Recognition of ribosomal protein eL18 by a nanobody

The target is the large ribosomal subunit protein eL18 from Nitrososphaerota: MGKKAIIKMKNQLVLKLVGELKKSSKKNKAPIWAKLAELAVKPSSVKRVVNITRISRLTKENDVIIVPGKVLGTGILLHKITLCSFSISNSAAKKILGAGGKILSFKEMVEKFPTGKDVVIIG

The starting binder is a nanobody (VHH): EVQLVESGGGLVQPGRSLTLSCAASGFLFIDDAMGWYRQAPGKQRELVAAIFLGISIYADSVKGRFTISRDNAKNSIYLQMNSLRPEDTALYYCAAKEGFFSDKAYWGQGTQVTVSS

Structure prediction before any mutation:
Amino acid sequence: MGKKAIIKMKNQLVLKLVGELKKSSKKNKAPIWAKLAELAVKPSSVKRVVNITRISRLTKENDVIIVPGKVLGTGILLHKITLCSFSISNSAAKKILGAGGKILSFKEMVEKFPTGKDVVIIG
Amino acid sequence: EVQLVESGGGLVQPGRSLTLSCAASGFLFIDDAMGWYRQAPGKQRELVAAIFLGISIYADSVKGRFTISRDNAKNSIYLQMNSLRPEDTALYYCAAKEGFFSDKAYWGQGTQVTVSS
Repeated sequence: MGKKAIIKMKNQLVLKLVGELKKSSKKNKAPIWAKLAELAVKPSSVKRVVNITRISRLTKENDVIIVPGKVLGTGILLHKITLCSFSISNSAAKKILGAGGKILSFKEMVEKFPTGKDVVIIG
Repeated sequence: EVQLVESGGGLVQPGRSLTLSCAASGFLFIDDAMGWYRQAPGKQRELVAAIFLGISIYADSVKGRFTISRDNAKNSIYLQMNSLRPEDTALYYCAAKEGFFSDKAYWGQGTQVTVSS
């Protein structure tokens, strides 16, 4: 069962994600999406790791954030947030949802916050 | 460990529709890449459709006829196959990649789709 086939699938998906983010940046005059497209293809994006403790410290109730990396579950979160990330562990996701928050895809994030106003990048 | 279970295959006439389902168990979550592959007898396994972070891709041969979707609450993906043709006959596999950064991959056992008069 080819790991090459799965890596190829992911690479094609990432390229399409980048294209859609660049289109959204131009359509909505919102540089944040072009920035995220840039981060999605850079090797350094694979090293950005943010845990729940850091998110809890840097956010307040109803904040909308994007982590251009992986969200890990260490820590406690007691307020709701809206999060979009490139990757999230199951334990982190449960804690965010358990606090009343939401986890959005990039498509949903752009649809709901097209200009990126008040959306904060953490990490 | 992650397990992927496909269902919904069968024998159908050309022009008809089928919906394939793939349920993931284990630790897969919202942002894992998932997709459908197929393999016809004597042919190499090919990507049919995949979904990641709300972004979908399709093989050219199925664009406009097949739609991939994901239900995060059920940890499942679906493949709606419309306007089926005999050349869509294949064993269809669900596949998943753990997260954006991992190279771990998971495969289901497959579900047969046969399109014949």

The site combines a helical stretch of the target, from A5 to E20, with loop and strand residues around its K70, F86 and I103. On the helical side, the nanobody's framework residues Y37 and L47 cover target M9, CDR2 lies along target L13 and K16, and CDR3 meets target I6 and K10. CDR3 also reaches target G69 and K70, while CDR1 rests against target S87, A93 and I103.

Every structure and every verdict on binding here comes from computation, not experiment. Numbering runs sequentially along each chain and follows no antibody scheme, and residues belong to the nanobody unless marked as the target's. Each variant is made from the running best, initially the starting binder, and compared with it.

With D31->Q + F52->I, predicted binding is weaker. In CDR1, D31 rests on target S87, whereas the glutamine finds no steady partner. In CDR2, isoleucine keeps the contact that F52 makes with target L13, but with a smaller, branched side chain. Either change could be responsible, and neither is kept.

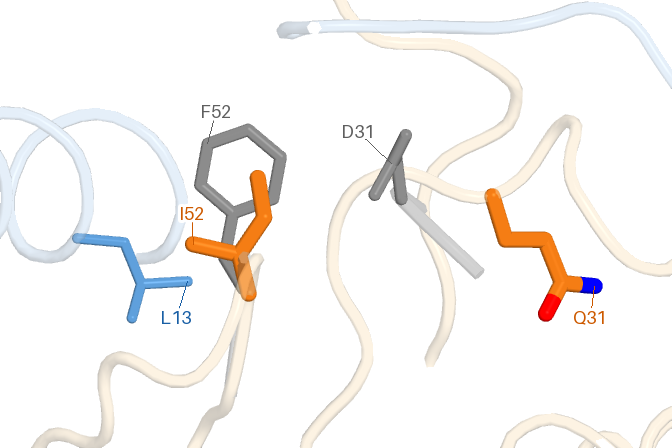
D31->Q + F52->I near target L13, with the old binder laid onto the new pose, old side chains in gray, new ones in orange and target residues in blue. Dashes in these pictures mark polar contacts in a single prediction; some don't hold up in repeat predictions, and the text doesn't count them.

K97->L + S102->D, both in CDR3, is predicted to stabilize the complex. Leucine retains the lysine's contacts with target I6 and K10 and adds target I7, plausibly because a nonpolar side chain suits these isoleucines and removes a positive charge beside a target lysine. Position 102 has no steady contact before or after, although an acid may complement this lysine-rich target. D103 also gains a backbone hydrogen bond to target K3. The two mutations cannot be credited separately, and both enter the running best.

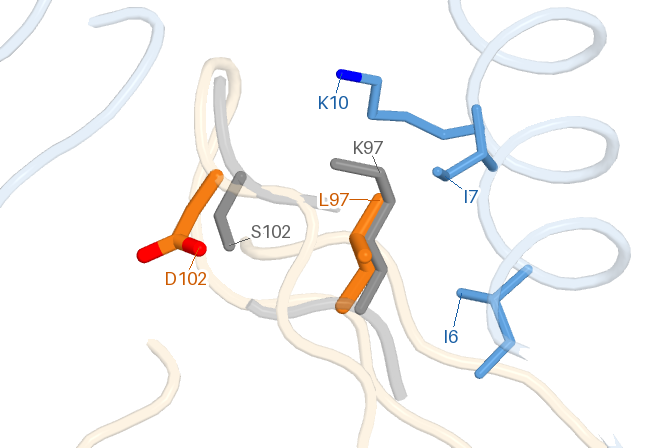
K97->L + S102->D, shown with target I6, I7 and K10.

L97->E makes the modelled interface deteriorate sharply. Glutamate still reaches target I6 and K10 but loses target I7, and A95, A105 and W107 each give up packing near the start of the target chain. A new backbone hydrogen bond from G99 to target K10 does not compensate. Despite the nearby lysine, this position appears to favor a hydrophobic side chain, and L97 stays.

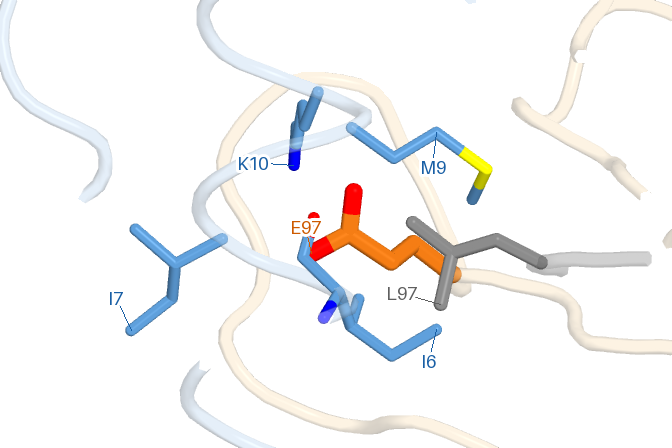
L97->E beside target I6, I7, M9 and K10.

For G54->Y + F101->Q, predicted affinity is much lower. The CDR2 tyrosine packs against target F106 and K107, in a region the glycine only grazes. In CDR3, however, glutamine abandons the contacts of F101 with target S44, G69 and K70, and neighboring F100 comes off target F86. Lost nonpolar packing is a plausible cause, though the bulk added at 54 may also cost something. The pair is discarded.

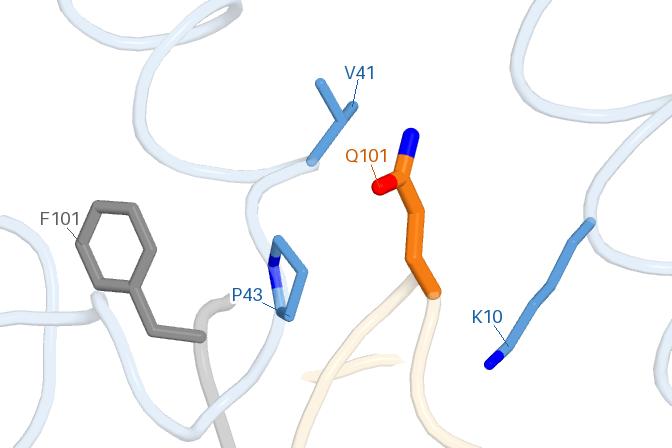
F101->Q with target K10, V41 and P43, the old binder laid onto the new pose.

A96->R + F101->R is computed to be strongly unfavorable. A96 only brushes target I6, and its replacement has no steady contact. R101 leaves the phenylalanine's patch on target S44, G69 and K70 and scarcely reaches target K10. Extra positive charge in CDR3 probably sits poorly among the target's lysines, but that effect cannot be separated from the lost packing. The running best is unchanged.

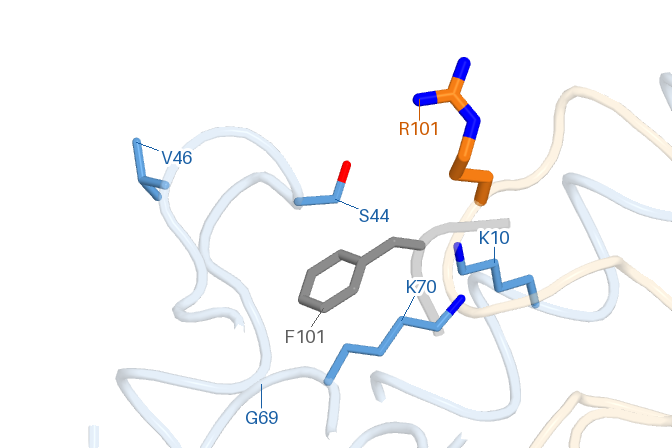
F101->R among target K10, S44, V46, G69 and K70.

M34->E + F100->M is predicted to destabilize the complex. Methionine at 100 preserves the backbone hydrogen bond to target K10 but loses the ring's packing against target V14 and F86. M34, in CDR1, hardly meets target M9, and glutamate makes no steady contact, so any harm there may arise within the nanobody's own fold. Both mutations are left behind.

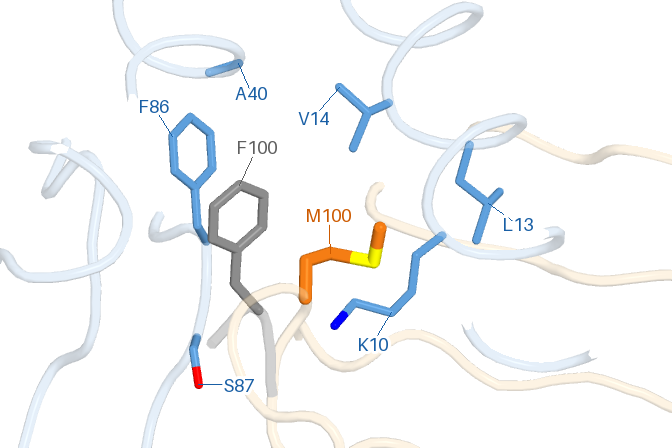
F100->M with target K10, L13, V14, A40, F86 and S87.

With D31->N alone, the modelled interface improves. In the running best, the aspartate lies close to the like charge of target E108. Asparagine is similar in size but neutral, and its amide can donate a hydrogen bond. It bonds to the backbone of target L104 and packs against target S105, while L53 gains a backbone-to-backbone hydrogen bond with target F106. Relief of repulsion and better polar pairing probably both contribute, and N31 is carried forward.

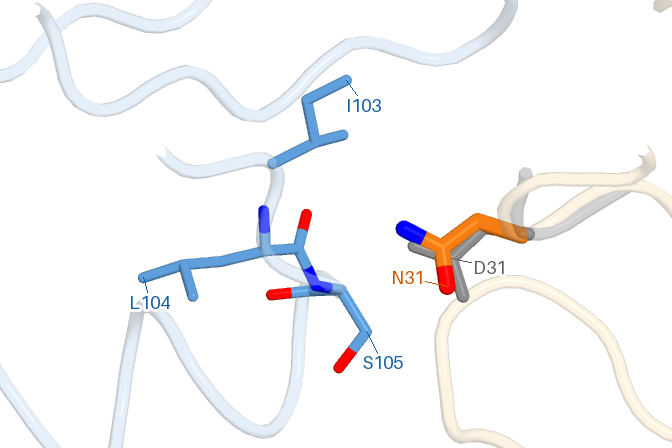
D31->N next to target I103, L104 and S105.

D32->Q + L53->S gives higher predicted affinity. In CDR1, D32 has no steady partner, whereas glutamine hydrogen-bonds to the backbone of target I88. In CDR2, serine gives up the leucine's contact with target F86 but lies against target S105 and F106. Its backbone pairs with that of target F106 and K107, and its hydroxyl also bonds to the backbone of target F106. F52 now meets target F86 and L97 meets target M9, although N31 loses its bond to target L104 and F100 leaves target F86. A small polar residue may let the two backbones fit more closely, but the gain belongs to the pair, which joins the running best.

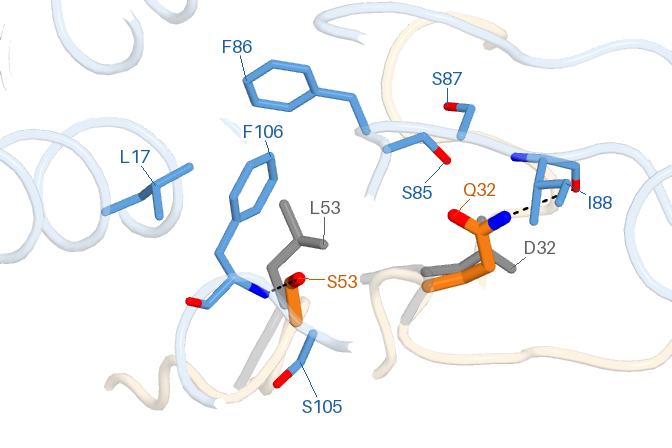
D32->Q + L53->S with target L17, S85, F86, S87, I88, S105 and F106.

D102->E leaves predicted binding about the same. By this stage D102 forms a salt bridge with target K70, and the longer glutamate preserves it. A backbone hydrogen bond to target K10 appears, while Q32 loses its bond to target I88. Either acid seems able to serve here, and D102 remains.

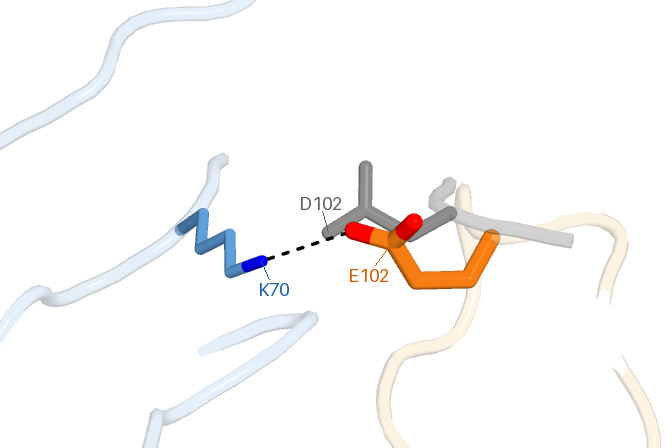
D102->E beside target K70.

F101->L is computed to be essentially neutral. Leucine covers target G69 and F86 as the phenylalanine does, and also touches target K47 and K70. The wider contact brings no clear gain, but it suggests that nonpolar bulk is enough at this position without an aromatic ring. The running best keeps F101.

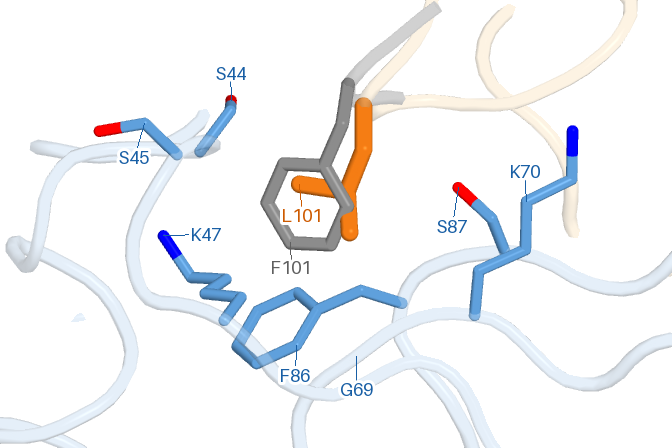
F101->L among target S44, S45, K47, G69, K70, F86 and S87.

After L28->H + S56->W, predicted affinity hardly moves. Position 28 in CDR1 hydrogen-bonds to target N90, and position 56 in CDR2 to target K16. Both bonds use the nanobody's backbone and both survive, which probably explains why such different side chains are tolerated. Added packing of F52 on target F106 and of F100 on target F86 yields no net advantage, and the variant is not adopted.

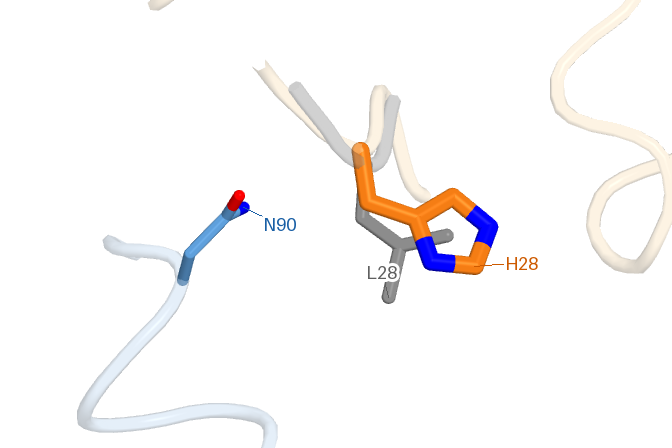
L28->H next to target N90.

With F52->Y, the modelled interface is about as good as before. Tyrosine keeps the ring on target L13 and trades packing against target F86 for a hydrogen bond to that residue's backbone. The new bond may just repay the cost of taking a hydroxyl out of water. F52 is retained.

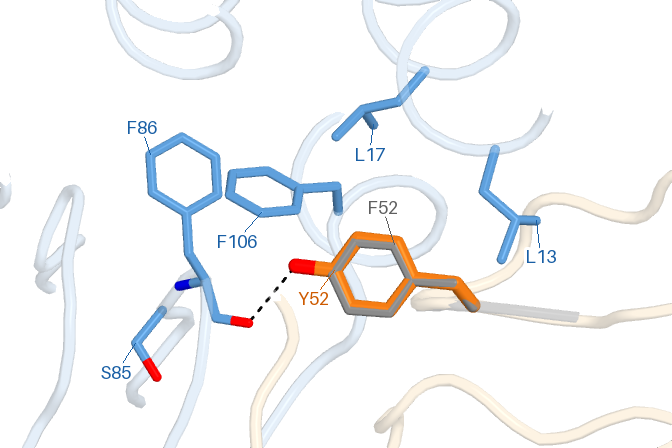
F52->Y with target L13, L17, S85, F86 and F106.

I55->G + F101->L is predicted to destabilize the complex severely. I55, in CDR2, spans K16, L17 and E20 on the target helix, whereas glycine only skims target K16. L101 still covers target G69 and F86. Elsewhere, A50 loses target L13 and CDR1 rearranges, with F27 gaining contacts as L28 and I30 lose theirs. Since F101->L alone is neutral, removal of the isoleucine side chain is the likely cause, and the variant is dropped.

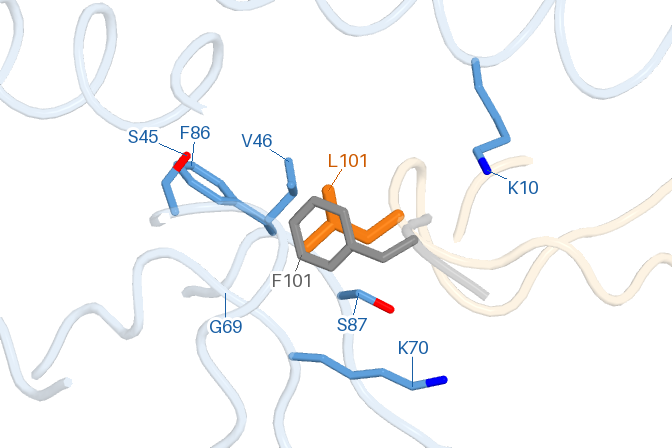
F101->L with target K10, S45, V46, G69, K70, F86 and S87.

L28->F produces no appreciable change in predicted binding. The backbone hydrogen bond to target N90 persists, as it does with histidine, although the bond from Q32 to target I88 is lost. The side chain at 28 again seems to matter little, and leucine stays.

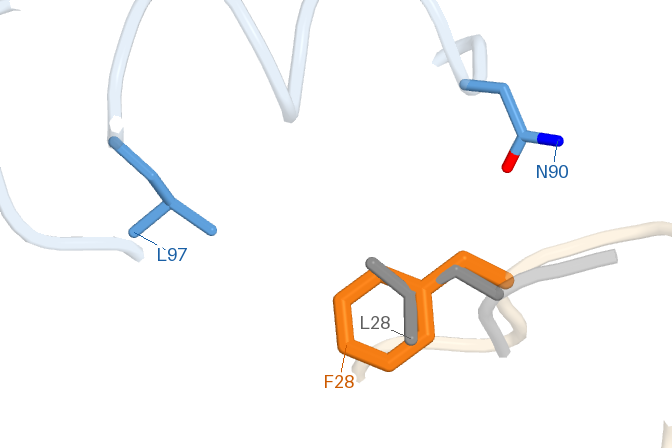
L28->F near target N90 and L97.

For F52->I on its own, predicted binding is much weaker. Isoleucine holds target L13 but no longer bridges to target F86. CDR1 shifts too: N31 finds hydrogen bonds to the backbone of target S85 and F106, while F27 and L28 lose target N90 and Q32 loses target I88. Given that tyrosine is tolerated, the position appears to need the reach and flat face of an aromatic ring. This may also account for the earlier result with D31->Q + F52->I. The phenylalanine is kept.

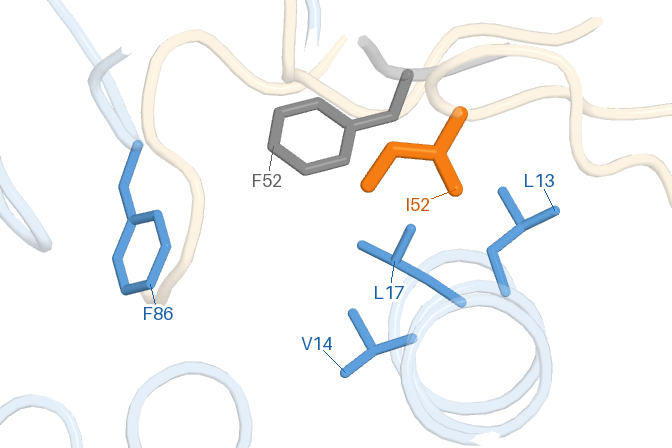
F52->I among target L13, V14, L17 and F86.

F52->Y + G54->R is computed to be highly unfavorable. Tyrosine makes the same contacts as in its neutral single variant, which points to the arginine. R54 only grazes target K107 and E108, while adjacent S53 loses its packing and backbone pairing with target F106, and N31 comes off target S105. Glycine scarcely touches the target itself, but it may permit a loop shape that larger residues disturb, a reading that also fits the variant containing G54->Y. Neither mutation is kept.

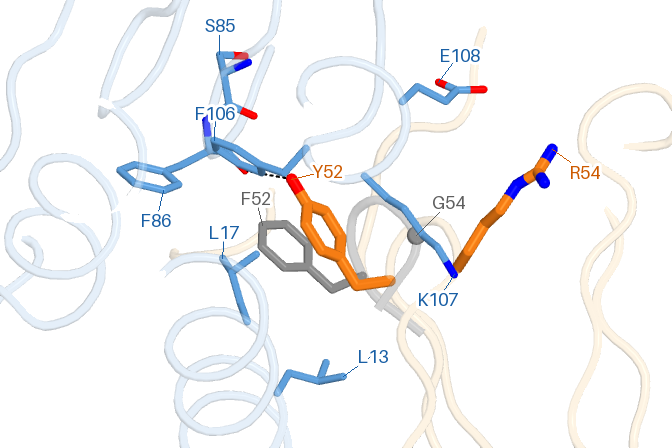
F52->Y + G54->R with target L13, L17, S85, F86, F106, K107 and E108.

The best design of the series carries D31->N + D32->Q + L53->S + K97->L + S102->D. Its predicted binding is much stronger than that of the starting binder, and its interface is modelled with confidence.

Its sequence is: EVQLVESGGGLVQPGRSLTLSCAASGFLFINQAMGWYRQAPGKQRELVAAIFSGISIYADSVKGRFTISRDNAKNSIYLQMNSLRPEDTALYYCAALEGFFDDKAYWGQGTQVTVSS

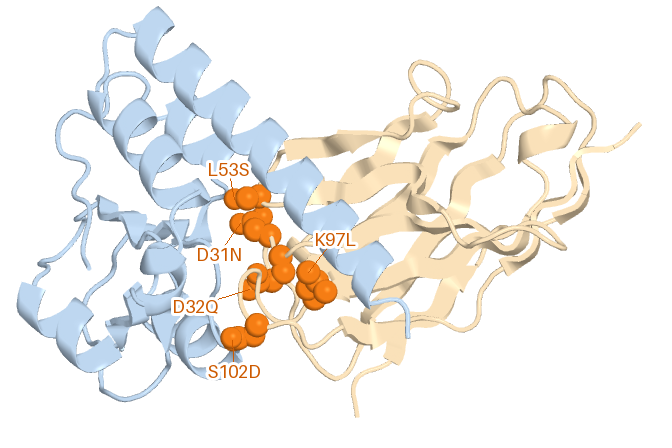
The whole final complex, with the target in pale blue, the nanobody in pale orange and the side chains that differ from the start as orange spheres.

Against this target, the predictions favor broad hydrophobic cover of the helical stretch. Leucine suits position 97, over target I6, M9 and K10, and isoleucine suits position 55, along target K16, L17 and E20. An aromatic ring is preferred at 52, between target L13 and F86, while either phenylalanine or leucine serves at 101. Phenylalanine at 100 also appears worth keeping, although it is never varied alone. Y37, L47, A50, I57, A105 and W107 complete this surface but are untested.

Around that core, the predictions favor neutral polar side chains at 31, 32 and 53, where the target offers backbone groups near its I88 and F106, with glycine retained at 54. Acids at 102 and 103 pair with target K70 and K10, respectively. Positions 28 and 56 bond through their backbones and accept the replacements tried. The changes to avoid, on these predictions, are a charge at 97, an acid at 31, loss of the ring at 52 and, judging from paired mutations, removal of the side chain at 55, bulk at 54 or a polar or positive residue at 101.